Side-chain replacements in a minibinder against a MarR family regulator

The target was a DNA-binding MarR family transcriptional regulator from Actinoplanes.

Target sequence: MTTAVVPTPAGNLLSSSEEQFFNLFLSAAAAVHRRVSTDLVHDHSITLSDYRALRNLDVATDRRMRLQALADASFLSRSRISRMVRTFERRGFVQRERAEDDGRGWYVRLTPAGQSWLTYFEHSYAQSVRRHALSALDPAAVRAVTAAAQLLA

Starting binder sequence: MRTREERLEALKNIKEDFRDFAAGIRAIVARARRDAKRIVDAKRANGTLTPAEQAYFESVLRFYDGIHDLLDRHLQEIQEEIDQ

The two are predicted to dock like this:
């Protein structure tokens, strides 16, 4: 359901409060991402983007994705995801498989070790998110932001 | 306890991760900036752009550019920690 917005008198111009909201929204997202990623790197040597890529594999059919599909789902370049996957392979979290159906691409599969690590990691992730994104918000604010995010997704 | 080498590796990873995240925000802002500029260009072309509207649109475009500056400040802060 799209939230109805009353147009400003100046047509398509943003009001001061709309400008403040957009600036603070993006600034907060940037700051939270950095703080959570900092915690995860210090505690586990995995960035927030690393976590999201492993999570994408965990929820994928057969826990595997084509390399380009993983890049797209993770909002990362092909070169960045390739580097990340090599690191994941060295740590035993993933395994690359040649795509048999076309012979030209790679699938990346989450290993059982990667699944186990992801389960452990989820606790640290949740703790960090609570500390940096949620601790300043009362329950009503969290509900309001959640409802808004669902409309924007 | 972290060694100096482990600390520097962690900071480099945090910087690269933030840069990748920031690229997504920059893309959103770039699209918003293009849309605002399209409106201004259309009003200028058909003669309906008032001086007040021109000043306001210039402010909006500076606001979008300011988001790039904010992201750059985060990267600079991480780099300063690396340089320590």
């Amino acid at each position: 359901m799209t939230t109805a917005v009353v147009p400003t008198p100046a047509g398509n111009l943003l009001s001061s409060s709309e400008e403040q909201f957009f600036n603070l929204f993006l600034s907060a997202a940037a700051a939270v991402h950095r703080r959570v990623s900092t915690d995860l790197v210090h505690d586990h040597s995995i960035t927030l983007s690393d976590y999201r890529a492993l999570r994408n594999l965990d929820v994928a059919t057969d826990r595997r994705m084509r390399l380009q599909a993983l890049a797209d789902a993770s909002f990362l370049s092909r070169s960045r995801i390739s580097r990340m996957v090599r690191t994941f392979e060295r740590r035993g979290f993933v395994q690359r498989e040649r795509a048999e159906d076309d012979g030209r691409g790679w699938y990346v599969r989450l290993t059982p070790a990667g699944q186990s690590w992801l389960t452990y990691f989820e606790h640290s992730y949740a703790q960090s998110v609570r500390r940096h994104a949620l601790s300043a918000l009362d329950p009503a604010a969290v509900r309001a932001v959640t409802a808004a995010a669902q409309l924007l997704a | 306890m972290r060694t100096r080498e482990e600390r520097l590796e962690a900071l480099k990873n945090i910087k690269e991760d933030f840069r990748d995240f920031a690229a997504g925000i920059r893309a959103i802002v770039a699209r918003a900036r293009r849309d605002a500029k399209r409106i201004v260009d259309a009003k200028r072309a058909n003669g309906t752009l008032t001086p007040a509207e021109q000043a306001y649109f210039e402010s909006v475009l500076r606001f979008y550019d300011g988001i790039h500056d904010l992201l750059d400040r985060h990267l600079q802060e991480i780099q300063e920690e690396i340089d320590q």

All structures and all changes in binding were computational predictions, and none was checked by experiment.

(1) The binder replacement I39V left computed binding essentially unchanged. In helix 1, I39 had rested against target N12, whereas the shorter valine made no lasting contact. Binder Y56 picked up N12 but lost its hydrogen bond to the target L14 backbone. The starting sequence remained the best design so far.

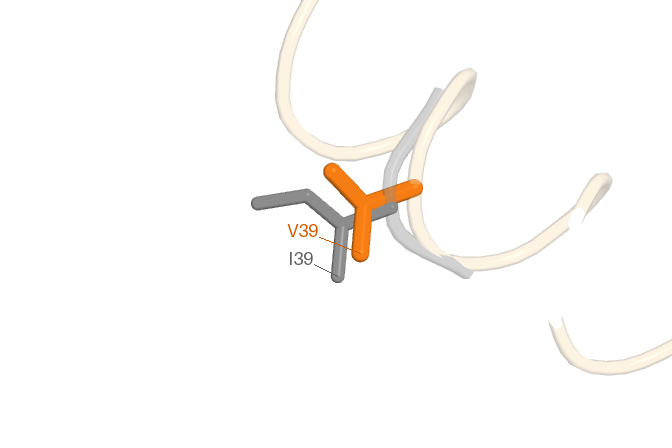
I39V, with the old binder overlaid on the new pose, the old side chain gray and the new one orange; target residues, blue in other close-ups, are too distant to be drawn. These views use one predicted model apiece and draw its polar contacts as dashes; the description keeps to bonds found in a majority of the models.

(2) V60M was predicted to stabilize the complex. The valine in helix 2 had only grazed target E19, while methionine lay against L13, L14 and E19. Its longer, flexible side chain probably reached a hydrophobic patch that valine could not. Binder A32 and V40 also gained contacts with target F22 and L13, respectively. V60M was carried forward.

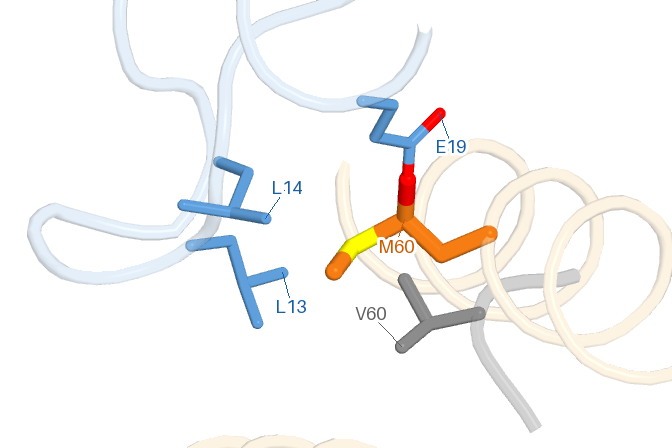
V60M with target L13, L14 and E19.

(3) E16W was disfavored by the calculation. In helix 1, E16 had lain against target R80 and formed salt bridges with R80 and R83. Tryptophan merely brushed R83, suggesting that the bulky ring gave up the charge pairing without finding useful packing in return.

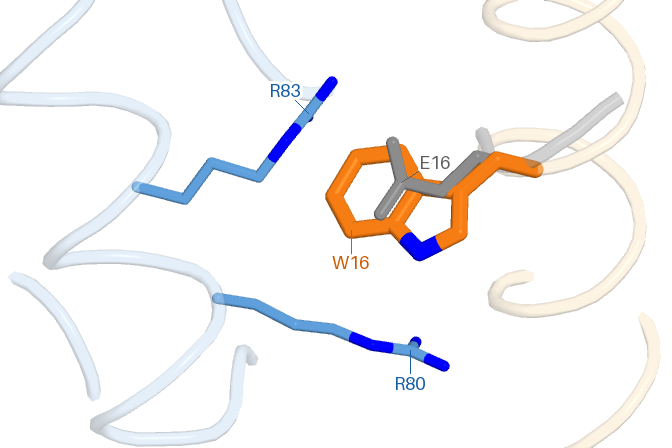
E16W with target R80 and R83.

(4) Computed binding went down sharply with F21K. The helix 1 phenylalanine had covered target A29, A30 and H33, a largely nonpolar surface that would presumably accommodate a charged lysine poorly. The mutant could not be placed reliably on the target, so its contacts were unknown.

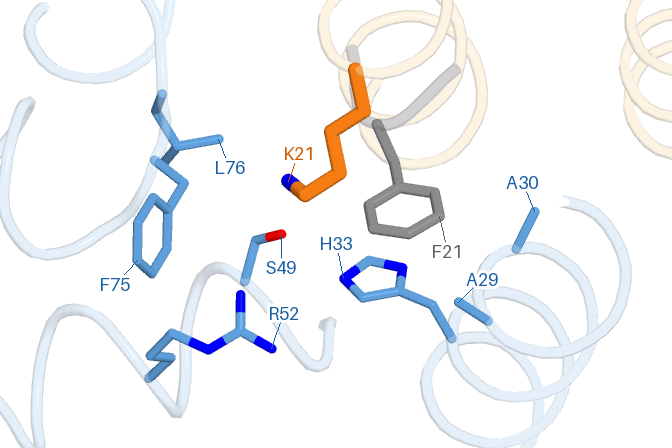
F21K with nearby target residues, including A29, A30, H33 and F75.

(5) D20W was predicted to destabilize the complex severely. The helix 1 aspartate had contacted target L76 and formed a salt bridge with R80. Tryptophan lay against S77 and R80 but could not pair with the charge, and binder E16 also lost its bridge to R80. Leaving this arginine without either acidic partner may explain the penalty.

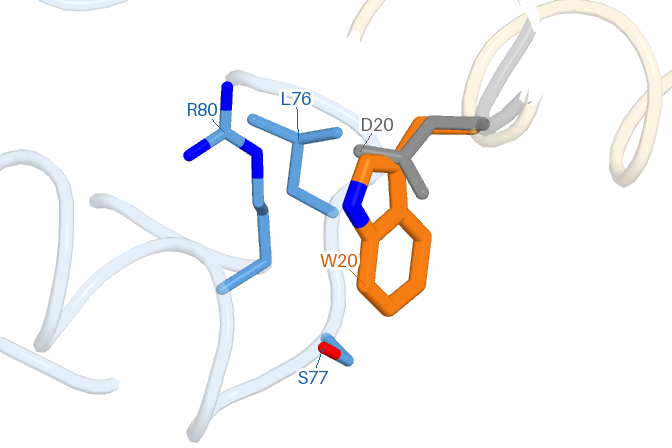
D20W with target L76, S77 and R80.

(6) The calculation strongly disfavored I78G. Near the end of helix 2, I78 had packed against target R34, but no dependable binding arrangement emerged for the mutant. Glycine removes the side chain and also tends to loosen helices, and either effect could have contributed.

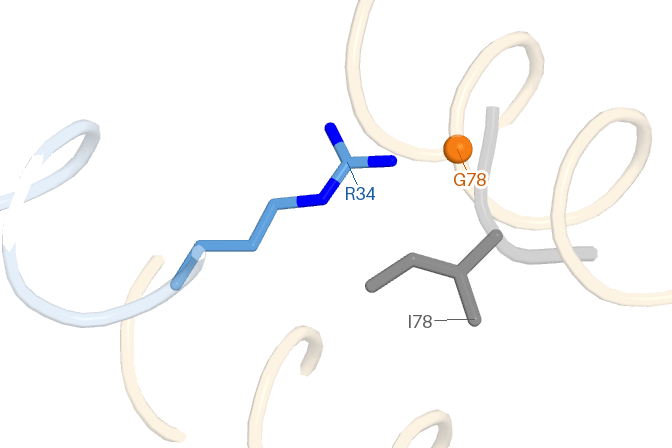
I78G, overlaid on the earlier design's pose, with target R34.

(7) With I14Q, computed binding went up. The helix 1 isoleucine had contacted target T38 and V41. Glutamine kept V41, reached S37, and hydrogen-bonded to T38 and the R34 backbone, while binder A10 and L11 settled against target V41. This broader fit apparently outweighed the loss of some polar contacts by binder E16 and D17. I14Q joined V60M in the best design so far.

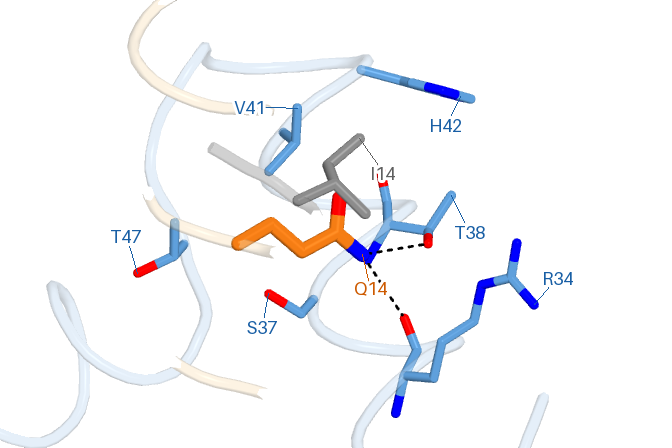
I14Q with target residues including R34, S37, T38 and V41.

(8) Y56R was favored by the calculation. The helix 2 tyrosine had touched target P9 and L13 to S15, with hydrogen bonds to the backbone of L14, S15 and S16. Arginine kept the first two bonds and lay along L13, S16 and E19. A positive charge near target E19 may have helped, although no salt bridge was modelled. The best design so far became I14Q/Y56R/V60M.

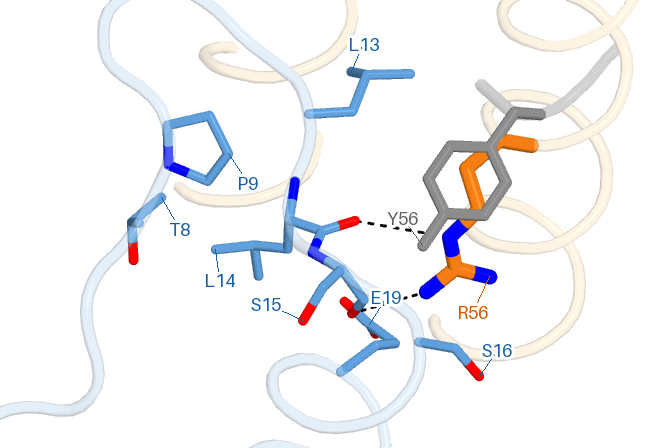
Y56R with target residues including P9, L13 to S16 and E19.

(9) I25R was predicted to destabilize the complex. In helix 1, isoleucine had sat against target L26 and A30, whereas arginine made only glancing contact with L26 and A29. This hydrophobic patch probably suited a compact nonpolar side chain better than a long, charged one.

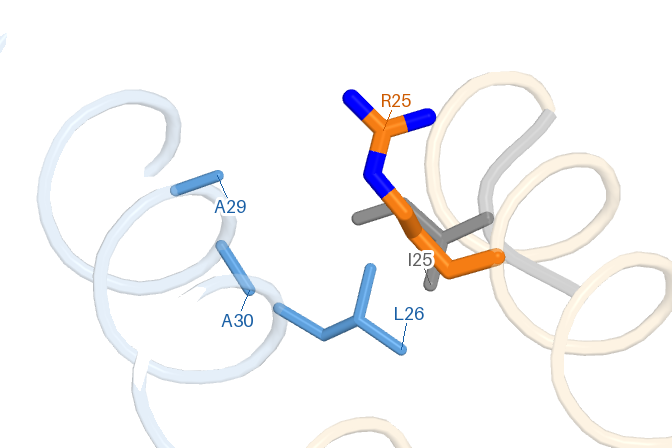
I25R with target L26, A29 and A30.

(10) R2P was neutral in the calculation. In the binder's N-terminal loop, R2 had touched target H44 and S45 and hydrogen-bonded to the H44 backbone. Proline retained only the S45 contact, implying that the others contributed little. The replacement was not kept.

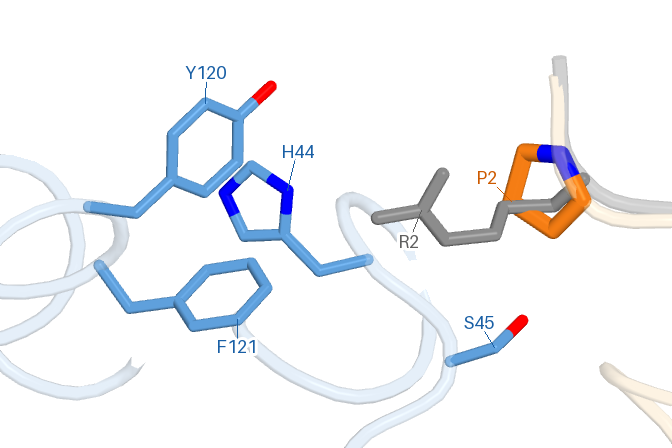
R2P with target H44, S45, Y120 and F121.

(11) Computed binding went down with A10H. The helix 1 alanine had fitted against target V41 and S45. Histidine lost V41 but added a hydrogen bond to the S45 backbone, and binder D17 now lay near the like-charged target D50. The larger side chain may have disturbed the close approach of the helix.

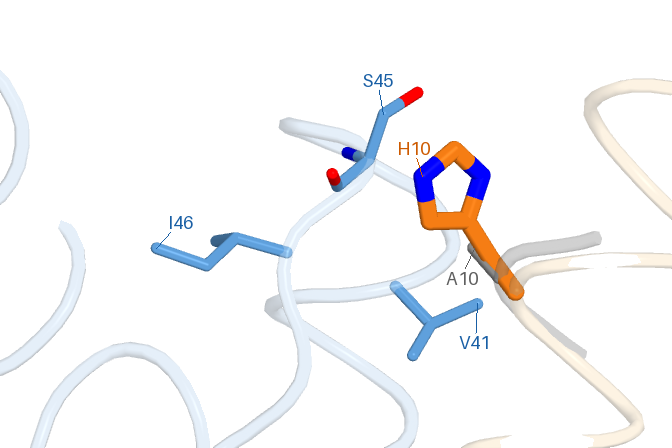
A10H with target V41, S45 and I46.

(12) Q14M was predicted to leave the stability of the complex about the same. Methionine gave up the glutamine's hydrogen bonds but packed against target S37, T38 and V41, so those bonds appeared dispensable when a side chain covered a similar surface. Binder Q14 was retained.

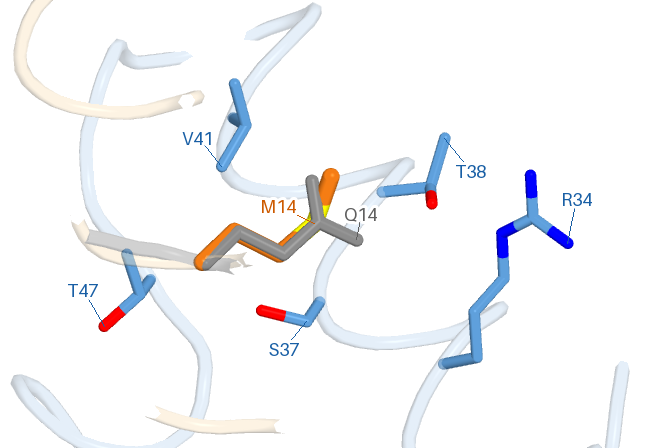
Q14M with target R34, S37, T38, V41 and T47.

(13) Q14D was neither favored nor disfavored by the calculation. In place of the glutamine's hydrogen bonds, aspartate formed a salt bridge with target R34 and a hydrogen bond to S37, while still touching V41. Binder H74 lost its contacts with target A31 and R34, so gains and losses may have balanced. Glutamine again stayed.

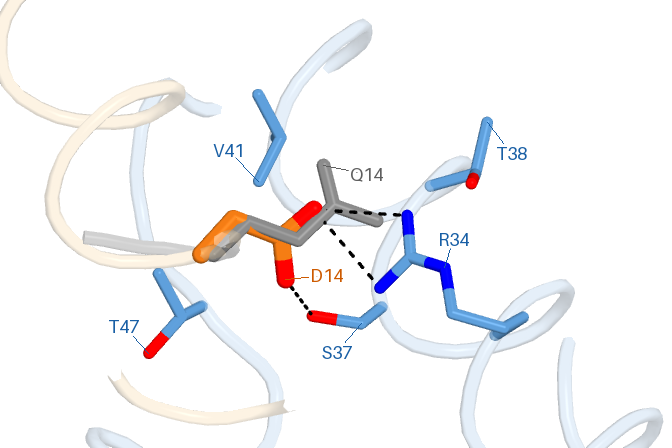
Q14D with target R34, S37, T38, V41 and T47.

(14) Computed binding held steady with H74F. The helix 2 histidine had contacted target A31 and R34, hydrogen-bonding to the latter. Phenylalanine lost that bond but touched both residues and extended to A30, plausibly an even trade. It was not carried forward.

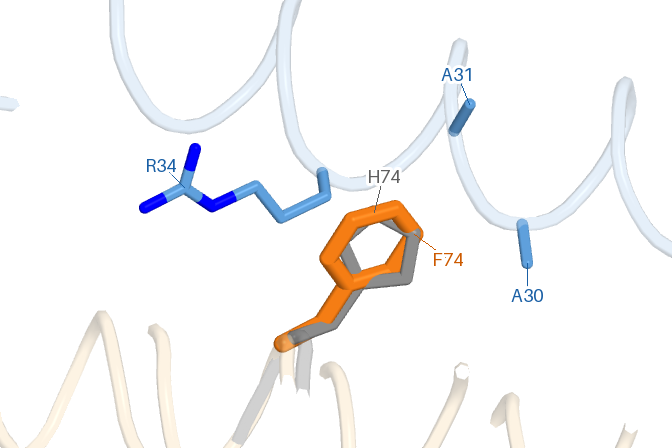
H74F with target A30, A31 and R34.

(15) E16Y made no appreciable difference to computed binding and was not adopted. Tyrosine lost the salt bridge to target R83 but, unlike tryptophan, stayed against R80, to which binder N13 gained a hydrogen bond. Contact with R80 therefore seemed more important here than a negative charge.

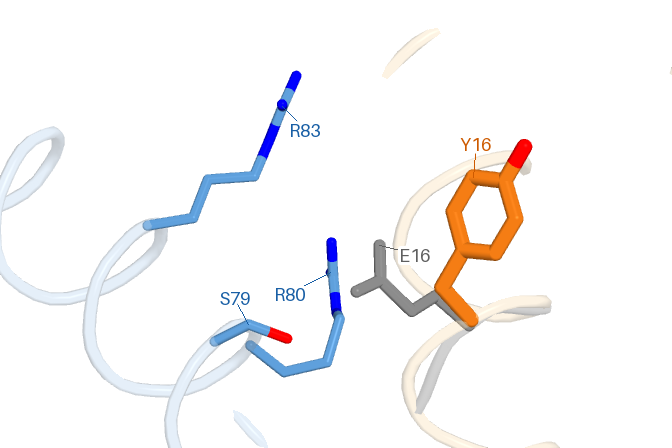
E16Y with target S79, R80 and R83.

(16) The calculation was indifferent to E77D. Although shorter than glutamate, the helix 2 aspartate preserved the salt bridge with target R34 and also packed against it, suggesting that either acid could serve. The best design so far was unchanged.

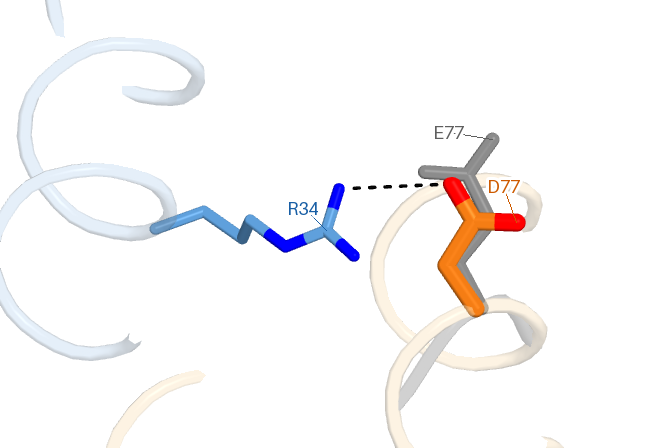
E77D with target R34.

The best design overall was I14Q/Y56R/V60M, which was strongly favored over the start by the calculation and had a confidently modelled interface.

Final binder sequence: MRTREERLEALKNQKEDFRDFAAGIRAIVARARRDAKRIVDAKRANGTLTPAEQARFESMLRFYDGIHDLLDRHLQEIQEEIDQ

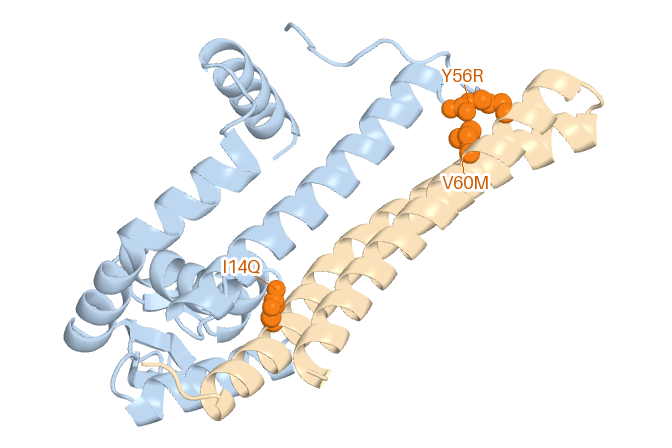
The final complex, with the target pale blue, the binder pale orange and the side chains of I14Q/Y56R/V60M as orange spheres.

Against this target, the predictions favored a binder with nonpolar side chains at F21 and I25, facing the target helix from L26 to H33, and at I78, against target R34. Near target L13, L14 and E19, they preferred the reach of methionine at binder position 60 and arginine at 56. Acidic side chains suited binder position 20, near target R80, and position 77, paired with target R34. At binder position 14, glutamine, methionine and aspartate all reached target S37 and V41 and fared alike. Position 16 accepted glutamate or tyrosine against target R80, and positions 2, 39 and 74 tolerated the one replacement tried at each. The predictions argued against positive charges at binder positions 21 and 25, tryptophan at 16 or 20, histidine in place of the small A10, and glycine at 78.